The starting design is a 68-residue helical minibinder against NADPH-dependent 7-cyano-7-deazaguanine reductase. Its first two helices lie along a loop near the target's N-terminus, with helix 1 also reaching a strand, while the binder loop after helix 2 meets that strand and a nearby helix. All structures and outcomes here are model predictions, and experiments might show something different.

Target sequence: MDLTVLGSTVRQPIDHVEVFPAPVDVTRVTFTNDELNSMCPVTEQPDLSTVVIEYVPGEWCVESKSLKLYLWGFRDRAVFAEALAAEIAHEIMRTAEPQRVTVTLTQRPRGGIEVQAVSELTADA

Starting binder sequence: GAREASLDRLAKHLLEAYIAKGLTQDEYPDMAREDLFGPDGLRHQIPGFTYEDYEFVKRQVMAYADQQ

The predicted pose of the binder on its target:
């Protein structure tokens, strides 16, 4: 299925992140999304999180519209904060091949506990 | 310089996307404008991106398309 964002007007979630060639002089990029929705696997209630994605580009930068649509796709996913942080980090590593990526996911408290999960991946040397 | 080489690589990347989508060459200029300068355009992710840079990328997309 052709879900490529560049060259089209996609208005649906996608299951991947897309890239464009890293511009000169871009050293580090940070995305913050404070509306990340997912489902709790135990309670089956919605979870609302803030996700911060920071990476040091290699040849590629993350295309922001694709990232938005990719994150939107988690709204119906039953997933723990720890697994979600790791899944996002692995997708960024897979597609953009950054030198390093750090995903920090802070899930809003439920029952008085706030969860913050961090996944940091570094490119193989 | 290095900036122009980077923008040139971007032009090739856009052309590859347009070919993959089956766009005709008549559609390339309008799609490049949307991808670069539209509300969610790449201009927001490229430091110091100017209108001149956009015109350069658009010209390069068409130049590479003509080499087909």
């Amino acid at each position: 299925m052709d879900l490529t964002v560049l060259g089209s007007t996609v208005r649906q979630p996608i299951d991947h992140v897309e890239v464009f060639p890293a511009p000169v002089d871009v050293t580090r990029v940070t995305f913050t999304n404070d509306e990340l929705n997912s489902m709790c696997p135990v309670t089956e209630q919605p979870d609302l999180s803030t996700v911060v994605i920071e990476y040091v580009p290699g040849e590629w930068c993350v295309e922001s519209k694709s990232l938005k649509l990719y994150l939107w796709g988690f709204r119906d996913r039953a997933v723990f904060a720890e697994a979600l942080a790791a899944e996002i980090a692995h997708e960024i590593m897979r597609t953009a091949e950054p030198q390093r990526v750090t995903v920090t996911l802070t899930q809003r408290p439920r029952g008085g506990i706030e969860v913050q999960a961090v996944s940091e991946l570094t490119a193989d040397a | 310089g290095a900036r122009e080489a980077s923008l040139d690589r971007l032009a090739k990347h856009l052309l590859e996307a347009y070919i993959a989508k089956g766009l005709t060459q008549d559609e390339y200029p309008d799609m490049a404008r949307e991808d670069l300068f539209g509300p969610d355009g790449l201009r927001h992710q490229i430091p110091g991106f100017t209108y001149e840079d956009y015109e350069f990328v658009k010209r390069q997309v068409m130049a590479y398309a003509d080499q087909q």

Every mutation is in the binder, and each mutant is built on and compared with the running best, initially the starting design.

## Mutant 1: Gln45Val/Ile46Val

In the binder's loop, Gln45 hydrogen-bonds to target Val62 and Ser64, and Ile46 rests against target Phe20 and Pro23. Does binding rise after Gln45Val/Ile46Val?

Result: No, it is predicted to fall sharply, and no reliable binding pose emerges. Valine's side chain cannot make glutamine's hydrogen bonds, a likely cost, though either mutation could be responsible.

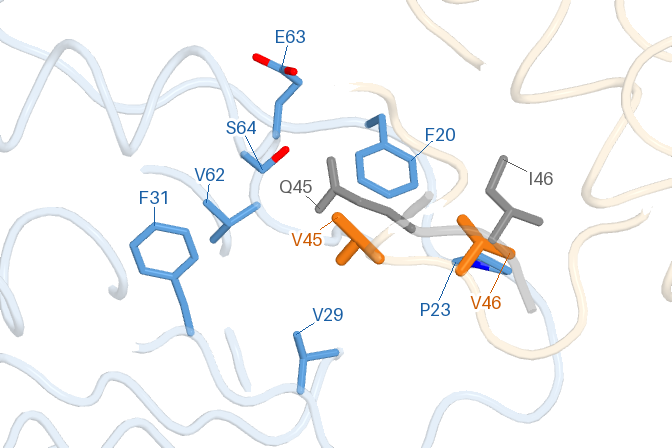
Gln45Val/Ile46Val near target Phe20, Pro23, Val62 and Ser64, with old side chains gray, new ones orange and target residues blue. Throughout, dashed lines are the polar contacts of just the one model drawn; only those that persist from model to model count as bonds in the text.

## Mutant 2: Leu10Met

Leu10, in binder helix 1, only grazes target Phe20 and Pro21. What does Leu10Met do to affinity?

Result: Predicted affinity decreases greatly, and the binder's placement becomes uncertain. Such light contacts do not explain so large a loss.

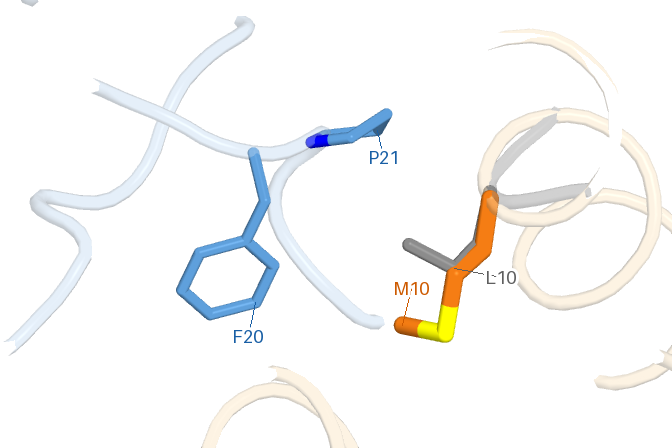
Leu10Met overlaid on the earlier pose, beside target Phe20 and Pro21.

## Mutant 3: His13Asp/Ala17Leu

In helix 1, His13 hydrogen-bonds to the backbone of target Val19 and touches Phe20 and Pro21, while Ala17 meets target Leu6. How is binding affected by His13Asp/Ala17Leu?

Result: Very negatively, in a prediction that yields no dependable complex. Aspartate may be too polar for this patch, leucine too bulky for its space, or both.

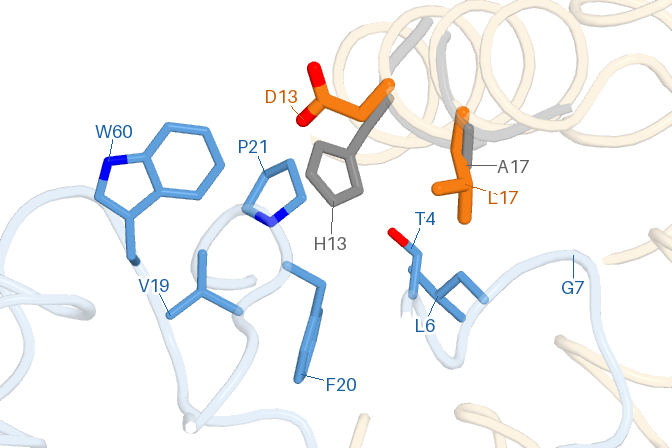
His13Asp/Ala17Leu overlaid on the earlier pose, near target Leu6, Val19, Phe20 and Pro21.

## Mutant 4: Leu42Met

Leu42, in the binder's loop, leans on target Phe20. How does Leu42Met bind compared with the running best?

Result: It is predicted to bind more weakly. Met42 touches target Leu6 and Glu63 as well as Phe20, but a longer, more flexible chain may fit less snugly despite its reach.

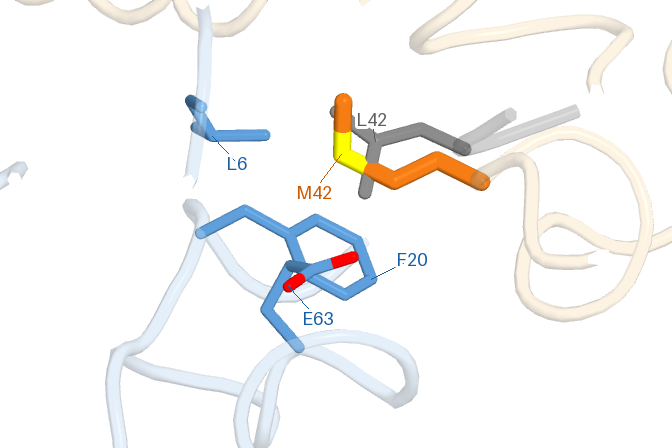
Leu42Met with target Leu6, Phe20 and Glu63.

## Mutant 5: Asp35Ser

Asp35, in helix 2, contacts target Leu6 and hydrogen-bonds to the backbone of Gly7. Is Asp35Ser worth making?

Result: Probably not; binding is predicted to fall steeply, with no settled pose. Serine is shorter and uncharged, so it may fail to hold the target's backbone as the carboxylate does.

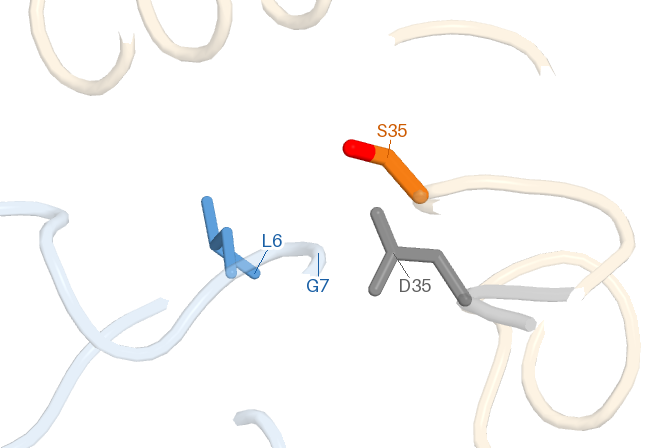
Asp35Ser with target Leu6 and Gly7.

## Mutant 6: Tyr51Gln

Tyr51, in helix 3, makes no consistent contact with the target. Does Tyr51Gln send binding up or down, or leave it flat?

Result: Up, according to the prediction, and Tyr51Gln is carried forward. Gln51 has no regular target partner either, so the contacts leave this gain unexplained.

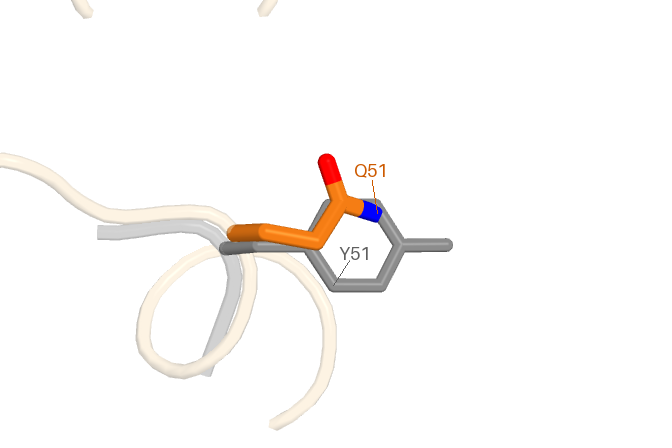
Tyr51Gln, with no target residue near enough to draw.

## Mutant 7: Leu42Phe

In the new running best, Leu42 sits against both Leu6 and Phe20 of the target. Does binding rise after Leu42Phe?

Result: No, modelled binding falls a long way, and the binder cannot be placed reliably. Phenylalanine keeps the position hydrophobic, so the trouble is probably its larger, rigid ring.

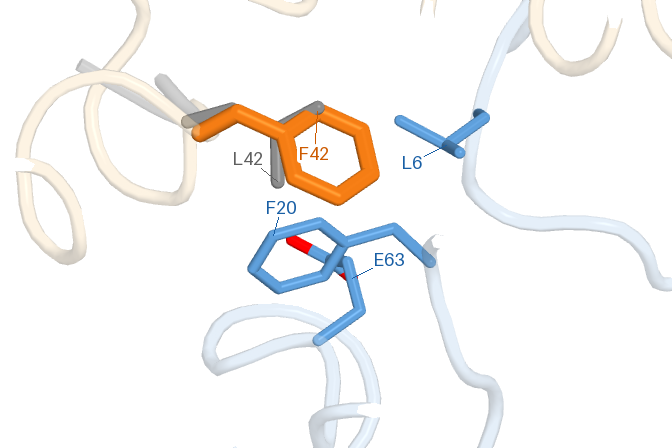
Leu42Phe overlaid on the earlier pose, near target Leu6, Phe20 and Glu63.

## Mutant 8: Gln45Val

Gln45 touches target Phe20 and Glu63 and hydrogen-bonds to the backbones of Val62 and Ser64 and to the Ser64 side chain. What effect does Gln45Val alone have on affinity?

Result: Computed affinity decreases sharply, and no convincing pose remains. Since Ile46 is intact this time, Gln45Val is sufficient for a large loss, probably because it removes the hydrogen-bonding amide.

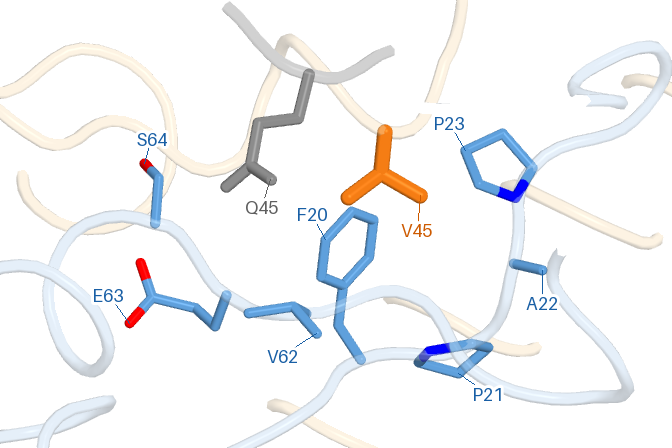
Gln45Val overlaid on the earlier pose, near target Phe20, Val62, Glu63 and Ser64.

## Mutant 9: Ala17Val

The methyl group of Ala17 meets target Leu6. How is binding affected by Ala17Val?

Result: It isn't, really, in the prediction, so alanine stays. Val17 keeps the Leu6 contact and adds target Thr4, suggesting room for a slightly larger side chain but little reward for filling it.

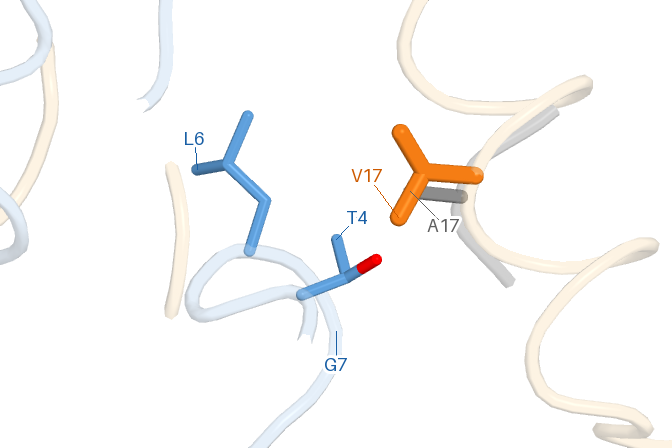
Ala17Val with target Thr4, Leu6 and Gly7.

## Mutant 10: Lys21Ile/Asp40Glu

Lys21, in helix 1, forms a salt bridge with target Asp2 and a hydrogen bond to the Thr4 backbone. Asp40, in the binder's loop, touches target Lys65 and pairs with the charge of Lys68. How does Lys21Ile/Asp40Glu compare with the running best?

Result: It is expected to bind far more weakly, and its pose is uncertain. Isoleucine cannot make lysine's polar bonds, and glutamate may misplace the negative charge, but the two effects cannot be separated.

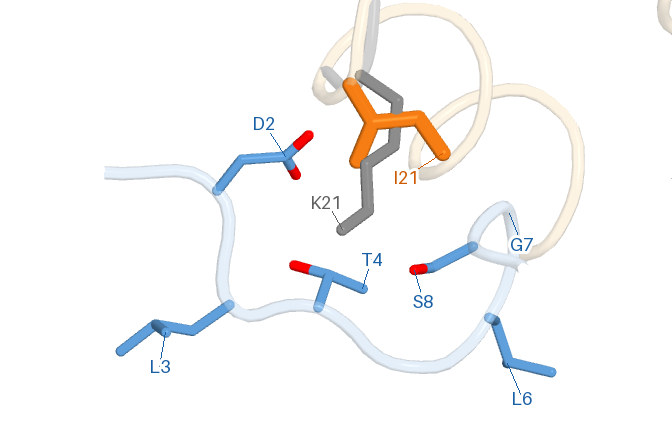
Lys21Ile overlaid on the earlier pose, near target Asp2, Thr4 and Gly7.

## Mutant 11: Gln45Ser

The amide of Gln45 reaches across to target Val62 and Ser64. Is Gln45Ser worth a try?

Result: Probably not; a large drop in binding is predicted. Ser45 keeps only the contact with target Phe20, and the hydrogen bonds are gone. Together with valine, this suggests the position needs both length and polarity.

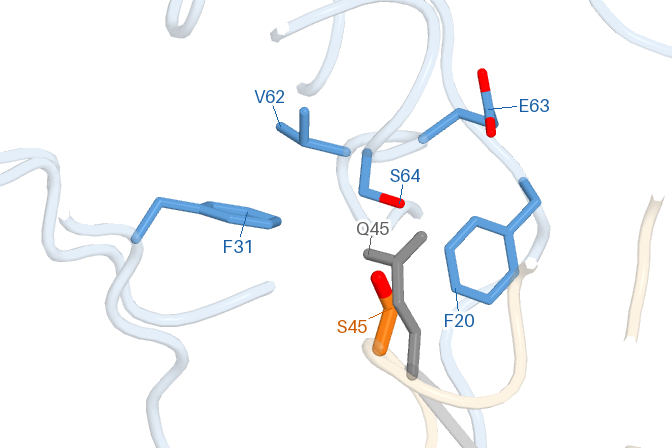
Gln45Ser with target Phe20, Val62, Glu63 and Ser64.

## Mutant 12: Arg9Trp/Met31Ile

Arg9, in helix 1, lies against target Pro21, and Met31, in helix 2, against target Gly7. Up, down or flat: where does Arg9Trp/Met31Ile take binding?

Result: Flat, as modelled, and neither mutation is kept. Trp9 extends from Pro21 to target Glu59 and Trp60, while Ile31 still meets Gly7. Both positions may be tolerant, or opposite effects may cancel.

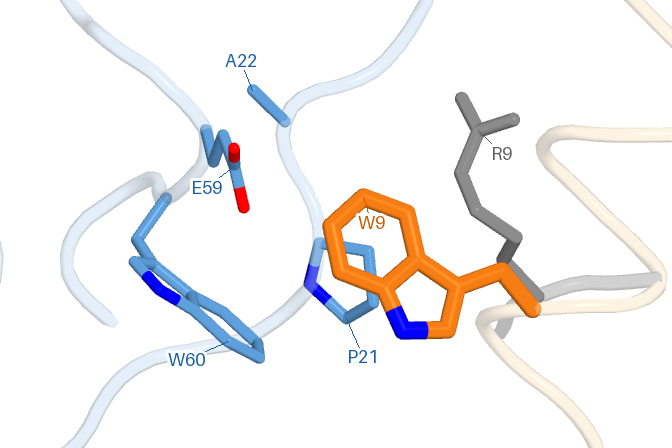
Arg9Trp with target Pro21, Glu59 and Trp60.

## Mutant 13: Leu42Asn

Leu42 still contacts target Leu6 and Phe20. Does binding rise after Leu42Asn?

Result: No, it is predicted to fall heavily, leaving no well-defined complex. Asparagine resembles leucine in shape, but its polar amide is probably a poor partner for these nonpolar side chains.

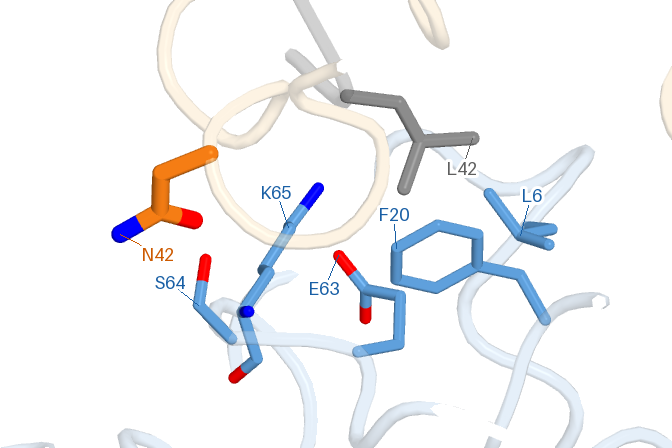
Leu42Asn overlaid on the earlier pose, near target Leu6, Phe20 and Glu63.

## Mutant 14: Arg3Leu/Leu42Val

Arg3, early in helix 1, just brushes target Val24, while Leu42 meets target Leu6 and Phe20. What does Arg3Leu/Leu42Val do to affinity?

Result: Predicted affinity decreases greatly, with no trustworthy pose. Valine may be too short to fill leucine's space, although Arg3Leu could also contribute.

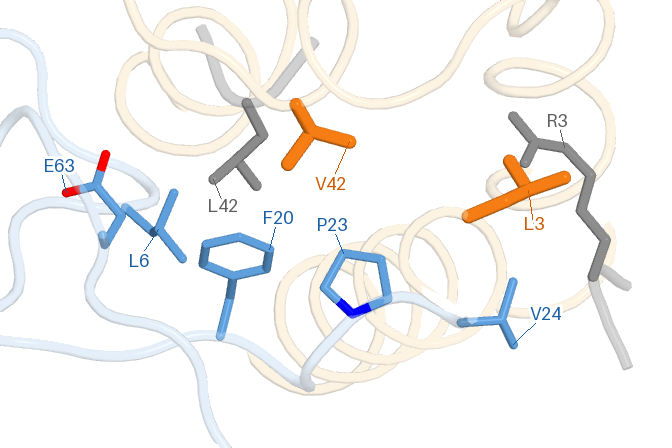
Arg3Leu/Leu42Val overlaid on the earlier pose, near target Leu6, Phe20 and Val24.

## Mutant 15: His13Phe/Pro39Asp

His13 hydrogen-bonds to the backbone of target Val19 and touches Phe20, Pro21 and Trp60. Pro39, in the binder's loop, has no lasting target contact. How is binding affected by His13Phe/Pro39Asp?

Result: Positively, by prediction, and both mutations join the running best. Phe13 gives up the hydrogen bond but keeps those neighbors and adds target Met1, Leu3 and Leu6. Asp39 finds no regular partner. Elsewhere, binder Lys21 gains a hydrogen bond to the target's Leu3 backbone, and binder Ala17 loses touch with Leu6. A nonpolar ring plausibly suits this hydrophobic cluster, though neither mutation is tested alone.

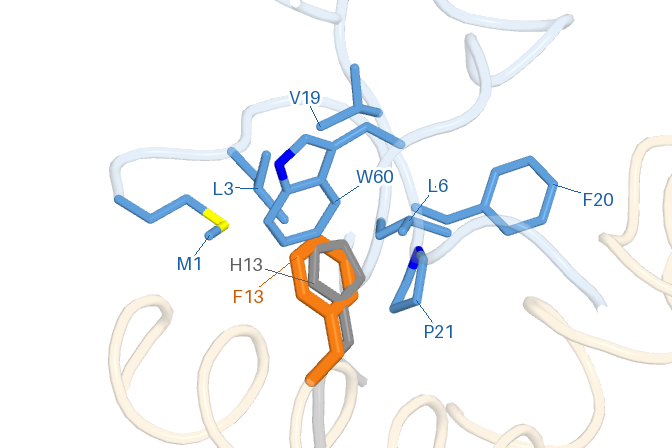
His13Phe with target Met1, Leu3, Leu6, Val19, Phe20, Pro21 and Trp60.

## Mutant 16: Lys21Asn

Lys21 now hydrogen-bonds to the backbones of target Leu3 and Thr4 and touches Gly7. How does Lys21Asn bind compared with the running best?

Result: It is predicted to bind much more tightly and is carried forward. Asn21 hydrogen-bonds to the backbones of target Thr4 and Leu6 and to the Thr4 side chain. It also contacts Gly7 and Leu3, which binder Phe13 no longer touches in the case of Leu3. A short amide that both donates and accepts hydrogen bonds probably holds this loop better than flexible lysine, which only donates.

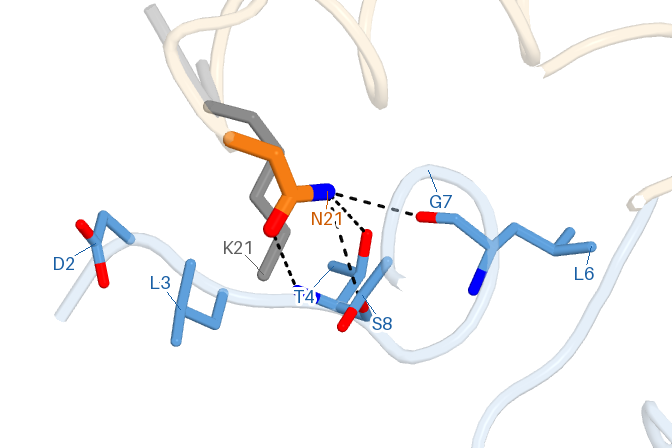
Lys21Asn with target Leu3, Thr4, Leu6 and Gly7.

## Mutant 17: Gly1Ser

Gly1, at the binder's N-terminus, has no persistent contact with the target. Is Gly1Ser worth making?

Result: Not for binding; no real change is expected, and glycine stays. Ser1 likewise remains outside the interface, which probably explains the indifference.

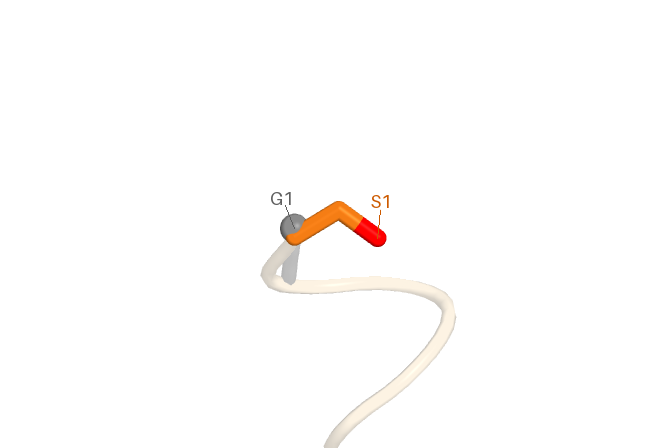
Gly1Ser, with no target residue near enough to draw.

## Mutant 18: Met31Trp

Met31 lies against target Gly7 and Ser8. With Met31Trp, is binding up, down or flat?

Result: Flat in the prediction, so methionine stays. Trp31 additionally reaches target Thr9. Binder Ala17 and Leu23 pick up target Thr4 and Gly7 respectively, and binder Asn21 exchanges its packing against Gly7 for a hydrogen bond to that backbone, but binder Leu14 loses target Leu6. These gains and losses may balance out.

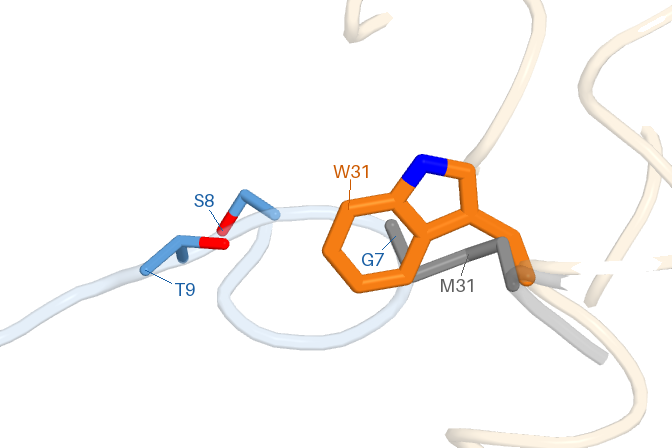
Met31Trp with target Gly7, Ser8 and Thr9.

## The overall best design

Mutant 16 is the overall best. It carries Tyr51Gln, His13Phe/Pro39Asp and Lys21Asn, and is predicted to bind far better than the starting design, with a confidently modelled interface.

Final binder sequence: GAREASLDRLAKFLLEAYIANGLTQDEYPDMAREDLFGDDGLRHQIPGFTQEDYEFVKRQVMAYADQQ

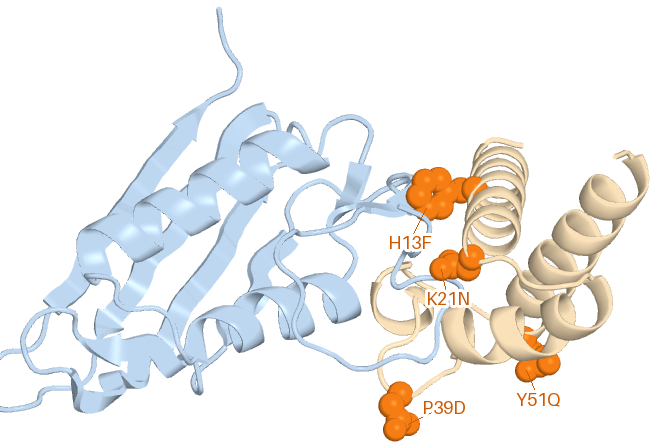
The whole final complex, with the target pale blue, the binder pale orange and the side chains that differ from the start as orange spheres.

## What this target wants from a binder

The predictions favor nonpolar side chains against target Leu6 and Phe20. Binder position 42 does best with leucine, apparently for both shape and hydrophobicity. Phenylalanine at 13 contacts the same patch, although its gain comes together with Asp39.

Around that patch, they favor polar groups of suitable length that reach the target's backbone: Asn21 for target Thr4 and Leu6, Asp35 for target Gly7, and Gln45 for target Val62 and Ser64. The best design also retains the salt bridge from Asp40 to target Lys68. Binder Leu10 and Gln51 are preferred for reasons the contacts do not reveal.

The predictions argue against shortening binder residues 35 or 45, or giving 42 a longer, bulkier or polar side chain. Extra contact alone is a poor guide, since mutants with larger residues at 9, 17 or 31 touch more of the target without a predicted gain in binding.